# Fitting an antibody Fv to a ferredoxin surface

This site on a Thermoactinomycetaceae ferredoxin mixes glutamates and exposed backbone with aliphatic and aromatic side chains. A binder has to cover the greasy patches without stranding polar groups away from water. None of these binders has been made or assayed: structures and outcomes alike are computed.

Target: MSKVQVMCDGTLFQYEATEGSNFLLEAISESIPIPFKCTKGNCAKCYVKITSGGDHLSEPTEREYHHIGEEGLAEGNRLACQCFVYGDVEAVIEPR

Starting Fv: VH: QVQLVQSGAEVKKPGSSVKVSCKASGYNALKKAIHWVRQAPGQGLEWMGWILPSVSLTQYNEKFKGRVTITADKSTSTAYMELSSLRSEDTAVYYCAREKGTFLYWGQGTTVTVSS VL: DIQMTQSPSSLSASVGDRVTITCKASQNIGNRLAWYQQKPGKAPKSLISSRNKLPSGVPSRFSGSGSGTDFTLTISSLQPEDFATYFCQQFDVFQWTFGQGTKVEIK

Predicted complex (target, then binder):
């Protein structure tokens, strides 16, 4: 199990995720109000900023490079629907 | 540990519909996504769609052109897959599978035979 | 759609043999691939991912490797219980696709 911490709109959410779990689906199941429209990475609505443990996530996809760009990815921006969790991670979700 | 038990075999006529149930048991059984996958005789596996029951969020394989509907009843911990306008090529074993991380844990399968 | 092509479609091998099954994706999927085992009349069973993570109860003789478009499942020493059909599955996109399967038969 991996420890996940998410700050969203001033509220801290903490939960444990099974390794290999999809970040977006886990967040939704934990009732975190993460913005999303699709789950395929096409709409780019599920932005999340990884503040710790980015190397514990699956590598960025071509869709993430398209929507976020190399510099944005280097700053820790990801699309939650494209992220699989393999270790402890901390993230921030900003209001839209 | 989650267990998935599916409804029994069905024989259907072309043009009709079938609704297969998948009862999930165990701790937080419907907290994770439930997927539906089918396998025609002697063929490979074909993904049909999934539901995240906590929020009734669904996604479907476009190949079915709106013929598939996936639902869940949280009070009975049961997911359902309904396939309408049945054709002979819909004859298959239909599986539900629950997501656990990267992997799927599968129900026993439900044979649906479509014949005139 | 991402097409998954397995080879061979079938093979015969003896107990103790090293068995190699390949899976090729029609586009780069990174390391987002899983392998499944299916015995006749049974549901598929999760086996291993390309990150070589094994579910509880899967023997260590199974290993997965590869990234990008080319992936390999290896059984280092085939056992009698390994007669089954093996499928690969991509999860790079949620419209999942599976390889057509590789049937492993005892010689």
């Amino acid at each position: 199990m991996s420890k996940v911490q998410v700050m969203c709109d001033g509220t801290l959410f903490q939960y444990e995720a099974t390794e290999g779990s999809n970040f977006l689906l886990e967040a939704i199941s934990e009732s975190i109000p993460i913005p999303f429209k699709c789950t395929k990475g096409n709409c780019a609505k599920c932005y999340v900023k990884i503040t710790s443990g980015g190397d514990h996530l699956s590598e960025p996809t071509e869709r993430e490079y398209h929507h976020i760009g190399e510099e944005g990815l280097a700053e820790g921006n990801r699309l939650a629907c494209q992220c699989f969790v393999y270790g402890d991670v901390e993230a921030v979700i900003e209001p839209r | 540990q989650v267990q998935l038990v599916q409804s029994g075999a069905e024989v259907k006529k072309p043009g009709s519909s079938v609704k297969v149930s998948c009862k999930a048991s165990g701790y937080n059984a419907l907290k994770k996504a439930i997927h539906w996958v089918r396998q025609a005789p002697g063929q490979g596996l074909e993904w049909m769609g999934w539901i995240l029951p906590s929020v009734s969020l669904t996604q479907y394989n476009e190949k079915f052109k709106g013929r598939v509907t996936i639902t869940a009843d949280k009070s009975t911990s049961t997911a359902y897959m309904e396939l309408s306008s049945l054709r002979s090529e819909d004859t298959a074993v239909y599986y539900c599978a629950r997501e656990k991380g990267t992997f799927l844990y599968w129900g026993q399968g439900t044979t649906v035979t479509v014949s005139s | 759609d991402i097409q998954m092509t397995q080879s061979p479609s079938s093979l015969s091998a003896s107990v103790g043999d090293r068995v190699t099954i390949t899976c090729k994706a029609s586009q780069n999927i990174g390391n987002r691939l899983a392998w499944y085992q299916q015995k006749p009349g049974k549901a598929p069973k999760s086996l291993i991912s390309s990150r070589n993570k094994l579910p509880s109860g899967v023997p260590s003789r199974f290993s997965g490797s590869g990234s990008g478009t080319d992936f390999t499942l290896t059984i280092s020493s085939l056992q009698p219980e390994d007669f089954a059909t093996y499928f690969c599955q991509q999860f790079d996109v949620f419209q999942w696709t599976f390889g057509q399967g590789t049937k492993v038969e005892i010689k």

Numbering is sequential along each chain, not by an antibody scheme. Binder residues are marked VH or VL; unmarked residues belong to the target.

## VH L52I, VH S54K, VL R32N and VL V93P

In CDR-H2, VH L52 rests on target I28 and VH S54 grazes S29. VL R32, in CDR-L1, hydrogen-bonds to the E59 backbone, while VL V93, in CDR-L3, just reaches R63.

With all four replaced, predicted affinity rises sharply, making this the best design so far. VH K54 hydrogen-bonds to the S29 backbone, and VH I52 lightly touches L25, I28 and S29. VL N32 bonds to S58 and meets F84, VL P93 settles against N22, L25 and C81, and VL N28 gains a backbone hydrogen bond with E62. Proline may brace its loop while lysine adds reach, but no substitution can be credited alone.

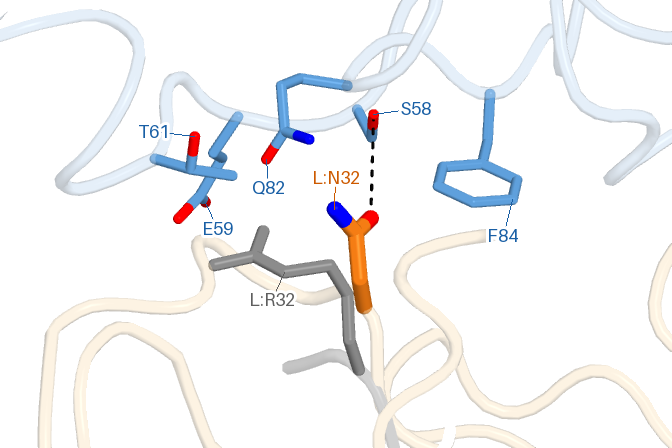
VL R32N near S58, E59 and F84, with the old side chain gray, the new one orange and target residues blue. Throughout, dashed lines are the polar contacts of just the one model drawn; the text goes by what most predictions agree on, which may be fewer bonds.

## VH K32N and VH K54E

VH K32, in CDR-H1, forms a salt bridge with E26, and VH K54 bonds to the S29 backbone.

The design ranks far lower and is dropped. VH N32 only brushes E26, and VH E54 has no lasting contact. This acidic helix probably favors cations: asparagine cannot form a salt bridge, and a carboxylate cannot donate a hydrogen bond to a backbone carbonyl.

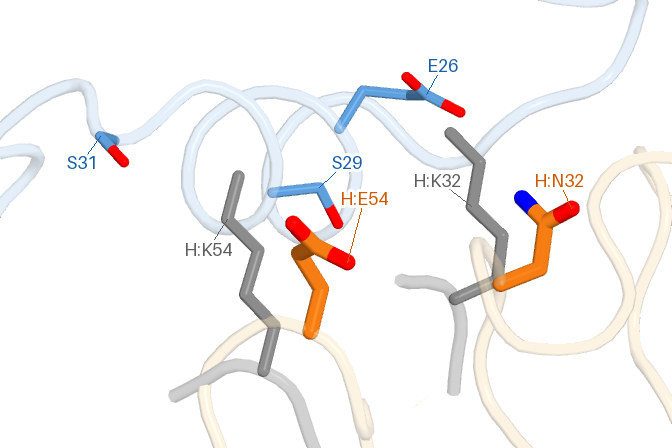
VH K32N and VH K54E with target E26, S29 and S31.

## VH S56G, VH L57V and VL K53R

VH S56 has no stable target partner, VH L57 lies against I28 and F36, and VL K53, in CDR-L2, pairs with E19.

The modelled interaction gets stronger, and all three are carried forward. VL R53 keeps the salt bridge and adds contact with Y86, as suits a flat guanidinium group beside a ring. VH V57 retains I28. VH G56 makes no steady contact, so any contribution from it may come through loop shape.

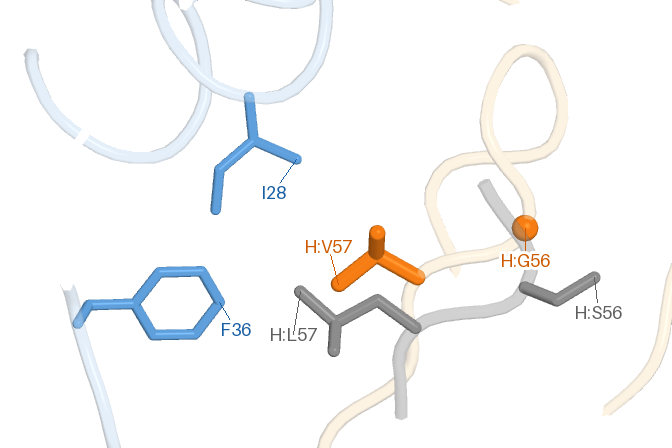
VH L57V and VH S56G with target I28 and F36.

## VH V55A, VL Q27N and VL N31K

VH V55 sits on I28. In CDR-L1, VL Q27 leans on E62 and VL N31 skims E59.

Predicted affinity falls steeply, and the set is discarded. VL N27 hydrogen-bonds to E62 and VL K31 makes a salt bridge with E59, but VH A55 hardly reaches I28. The bond from VH K54 to S29 disappears, as does the backbone pairing of VL N28 with E62. The new polar contacts apparently cannot repay these losses.

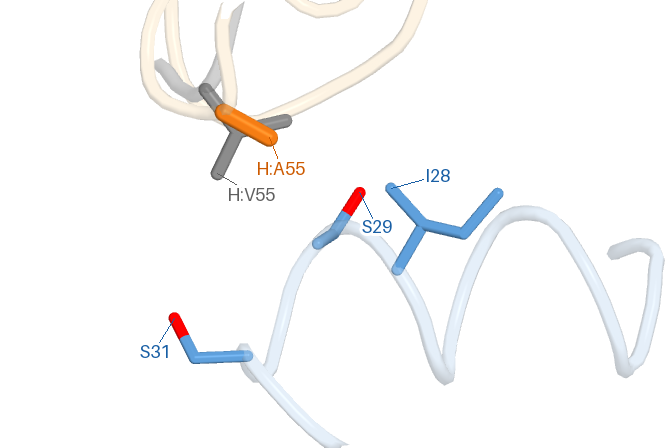
VH V55A with target I28, S29 and S31.

## VL N32Q and VL P93V

VL N32 contacts F84, and VL P93 fits against N22, L25 and C81.

By the model, this design is much less likely to bind, so both stay as they were. It has no reliable placement from which to read contacts. The longer amide may crowd F84, or the return to valine may loosen CDR-L3.

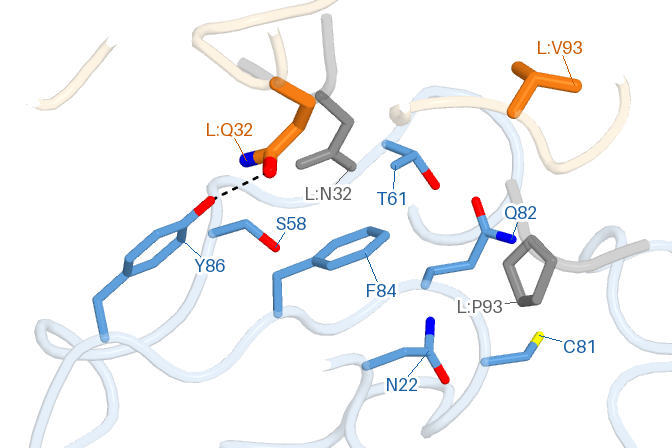
VL N32Q and VL P93V with target N22, C81 and F84.

## VL N28L and VL R53E

VL N28 holds E62 through backbone hydrogen bonding and packing. VL R53 pairs with E19 and touches Y86.

The ranking is essentially unchanged, and neither is adopted. VL L28 keeps the backbone bonds, which need no particular side chain, and reaches Y65. VL E53 loses the salt bridge and only grazes Y86. Either that bridge matters little or the leucine offsets its loss.

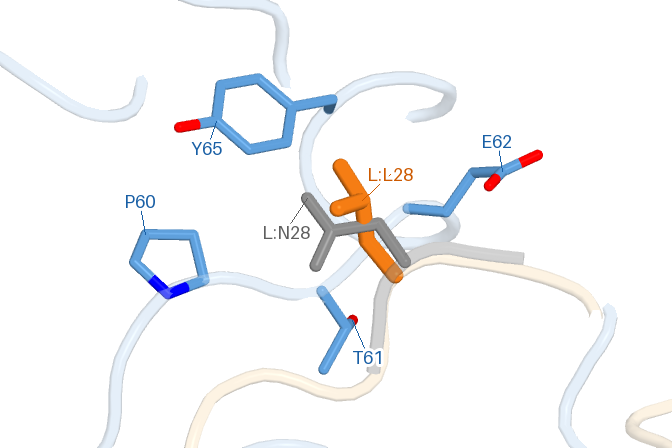
VL N28L with target E62 and Y65.

## VH V57A, VH G101K and VL I29S

VH V57 covers I28, and VL I29 just reaches T61. VH G101, in CDR-H3, lies lightly along T18 to S21.

The modelled interaction gets much weaker, and nothing is kept. No dependable pose emerges. Lysine may not fit where glycine sits, while the other substitutions remove hydrophobic bulk that could support their loops.

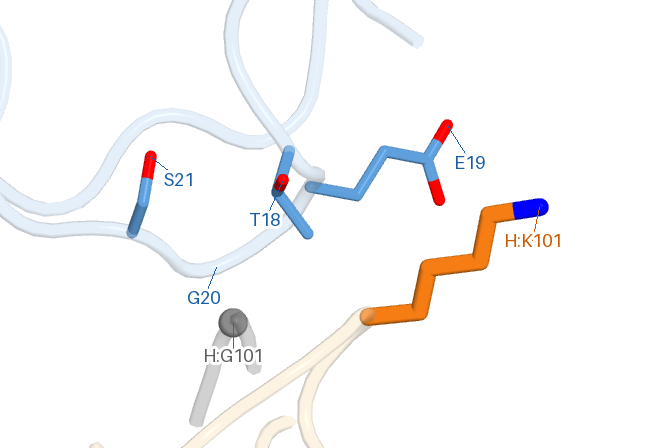
VH G101K with target T18 to S21.

## VH G101H and VL G30H

Both glycines skim the target, VH G101 along T18 to S21 and VL G30 along E59 to T61.

This pair ranks far below the best design so far and is set aside. The model cannot place it with confidence. Rings may be too bulky at such close approaches, or either loop may need glycine's backbone freedom.

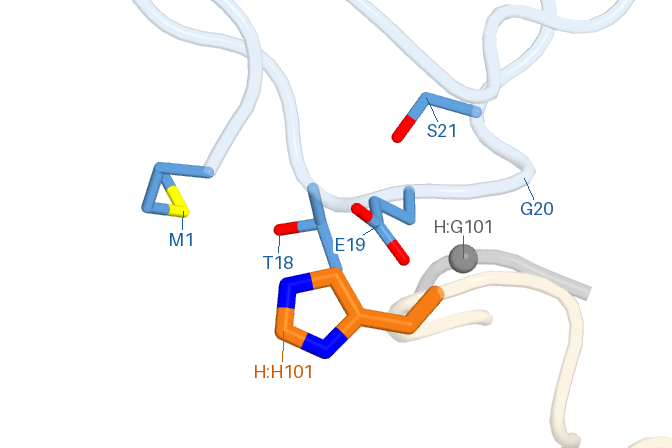
VH G101H laid onto the earlier design's pose, near target M1 and T18 to S21.

## VH K31L, VH K54Q, VL R51L and VL F91I

VH K31 forms a salt bridge with E30, and both it and VH K54 hydrogen-bond with S29. VL R51 rests on Y86, and VL F91 on F84.

Predicted affinity falls, so the earlier residues stay. VL L51 and VL I91 keep their aromatic partners, but VH L31 and VH Q54 merely brush S29. Losing the lysines' polar contacts is the likeliest cost, despite new hydrogen bonds from CDR-L1.

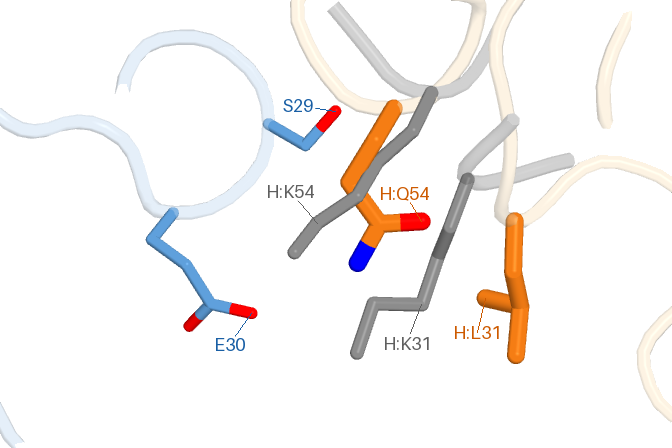
VH K31L and VH K54Q with target S29 and E30.

## VH G101W and VH T102D

VH G101 grazes T18 to S21, while its neighbor VH T102 lies against G20 and Y86.

Binding becomes much less likely in the model, and the pair is dropped. VH W101 makes only faint contact despite its size. VH D102 hydrogen-bonds to Y86 but gives up threonine's packing. Unproductive bulk, or a negative charge brought near E19, could explain the result.

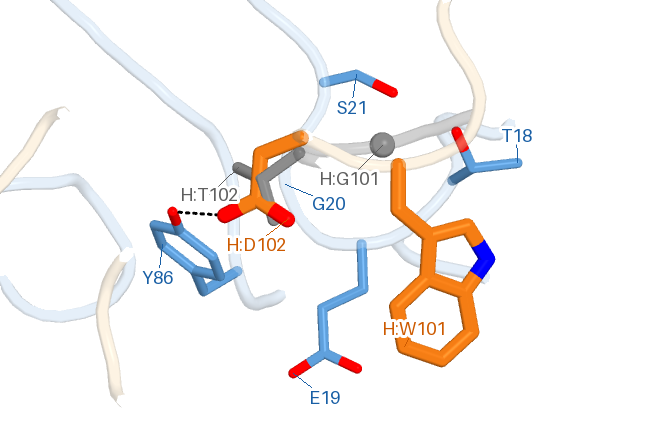
VH T102D and VH G101W with target E19, G20 and Y86.

## VL R51F, VL D92E and VL P93N

VL R51 contacts Y86. VL D92 forms a salt bridge with R63 and a hydrogen bond with Q82, and VL P93 meets N22, L25 and C81.

A large fall in predicted affinity rules this set out. Its placement is too uncertain to assign contacts. As with valine, replacing proline may unsettle CDR-L3, though the longer acid or the new ring could also be responsible.

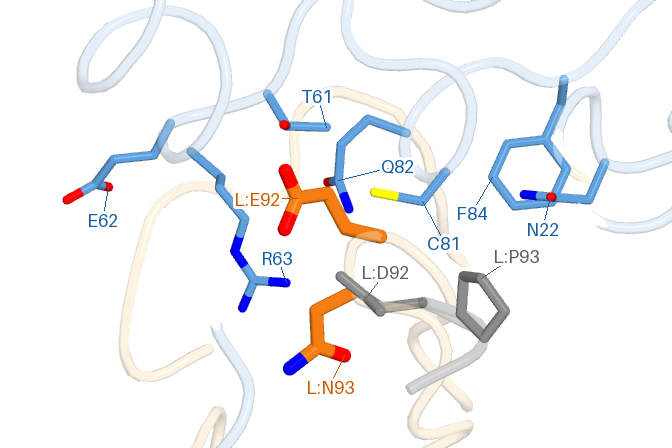
VL P93N and VL D92E laid onto the earlier design's pose, near target N22, R63, C81 and Q82.

## VH G101A and VL N31D

Both original residues make only glancing contact, VH G101 with T18 to S21 and VL N31 with E59.

Predicted affinity holds about level, and the best design so far stands. VH A101 grazes T18 and E19, suggesting room for a methyl group. VL D31 meets S58 and bonds to the E59 backbone, a gain perhaps cancelled by repulsion from that glutamate's charge.

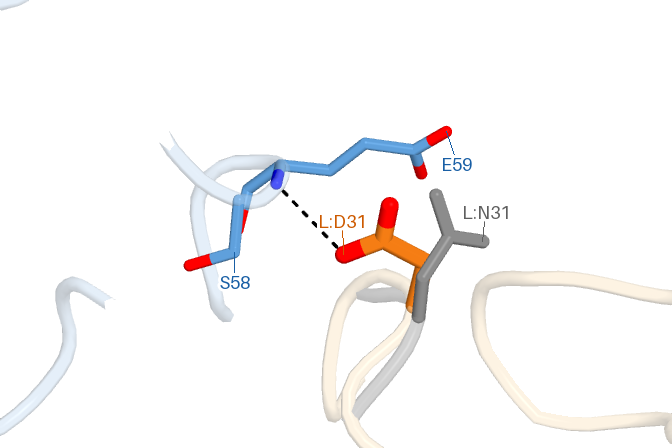
VL N31D with target S58 and E59.

## VL R53L and VL F91W

VL R53 engages E19 and Y86, and VL F91 sits against F84.

The design ranks much lower and is not kept. VL L53 retains Y86 without the salt bridge, VL W91 still meets F84, and VH K54 loses its bond to S29. Since the design with VL R53E loses the same bridge at no net cost, suspicion falls on tryptophan, whose bulk may shift the Fv.

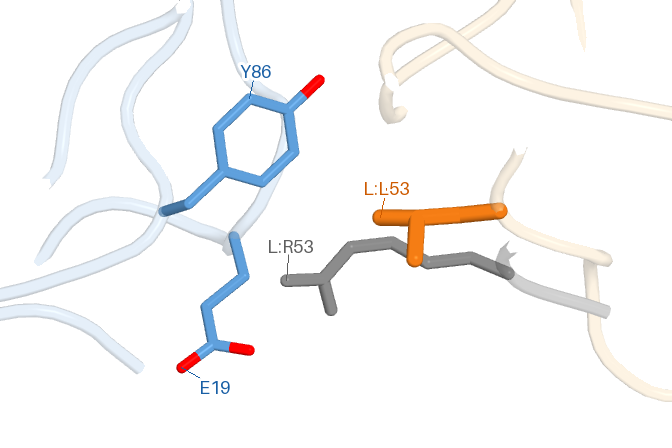
VL R53L with target E19 and Y86.

## VH W50S, VH K100S, VH G101P and VL F91W

VH W50 covers L25, and VL F91 contacts F84. VH K100 just reaches T18, and VH G101 skirts T18 to S21.

The modelled interaction weakens greatly, and all four are rejected. With no trustworthy pose, the cause stays open: serine may leave L25 uncovered, proline may distort CDR-H3, and tryptophan may crowd F84.

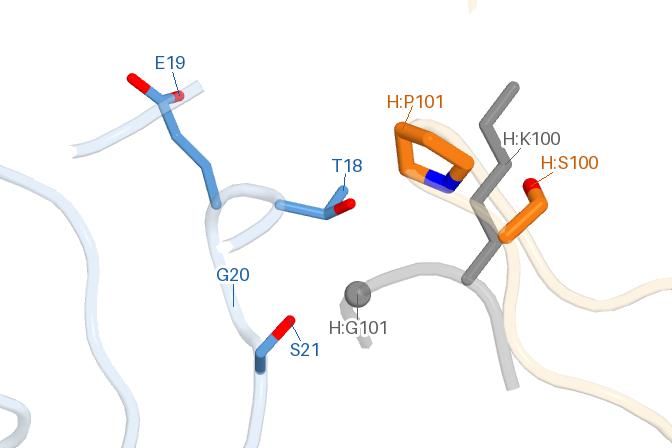
VH G101P and VH K100S laid onto the earlier design's pose, near target T18 to S21.

## VL F91L and VL F94L

VL F91 rests on F84, while VL F94 lies among L24, F36, C38, C43 and C81.

With both leucines the design ranks higher, and they are kept. VL L91 holds F84, and VL L94 keeps all those partners except C43. VL P93 loses C81, but VL N31 gains a hydrogen bond with E59, and VL N32 with the Q82 backbone. Smaller hydrophobic side chains may let CDR-L1 settle closer, though their separate effects are unknown.

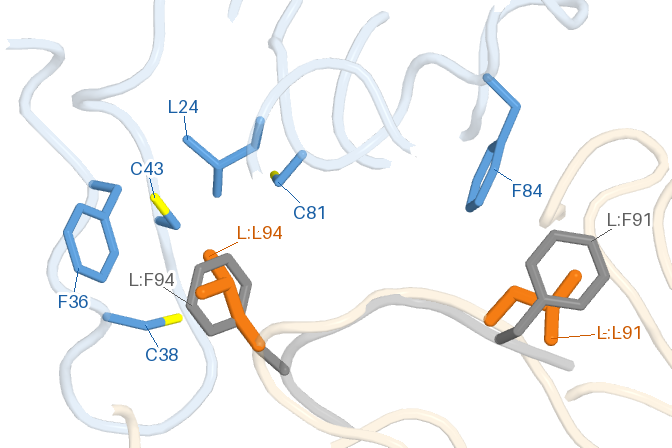
VL F94L and VL F91L with target L24, F36, C38, C43, C81 and F84.

## The combined substitutions

That last design is the best overall and ranks far above the start, with a confidently predicted interface. It carries L52I, S54K, S56G and L57V in VH, and R32N, K53R, F91L, V93P and F94L in VL.

Final Fv: VH: QVQLVQSGAEVKKPGSSVKVSCKASGYNALKKAIHWVRQAPGQGLEWMGWIIPKVGVTQYNEKFKGRVTITADKSTSTAYMELSSLRSEDTAVYYCAREKGTFLYWGQGTTVTVSS VL: DIQMTQSPSSLSASVGDRVTITCKASQNIGNNLAWYQQKPGKAPKSLISSRNRLPSGVPSRFSGSGSGTDFTLTISSLQPEDFATYFCQQLDPLQWTFGQGTKVEIK

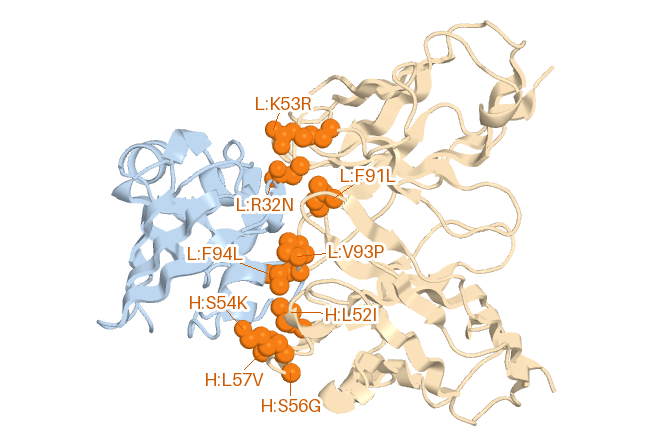
The final complex, with the target pale blue, the binder pale orange and side chains that differ from the start as orange spheres.

## What this target wants from a binder

Every design changes several residues, so preferences at single positions are inferences. Along the target helix, the predictions favor lysines: VH K31 for E30, VH K32 for E26 and VH K54 for the S29 backbone. Beside them, hydrophobic VH W50, VH I52, VH V55 and VH V57 cover L25, I28 and F36.

In CDR-L3, they favor moderate nonpolar bulk, with VL L91 on F84, VL P93 against N22 and L25, and VL L94 among L24, F36, C38 and C81. Acidic VL D92 pairs with R63. CDR-L1 adds backbone-mediated hydrogen bonds with E59, E62 and Q82, while VL R51 and VL R53 lie against Y86.

The predictions disfavor designs that put anything larger than alanine at VH 101, trim VH V55 or VH V57 to alanine, remove the helix-facing lysines, replace VL P93 or put tryptophan at VL 91. They also argue against gaining a salt bridge at the expense of packing and backbone hydrogen bonds.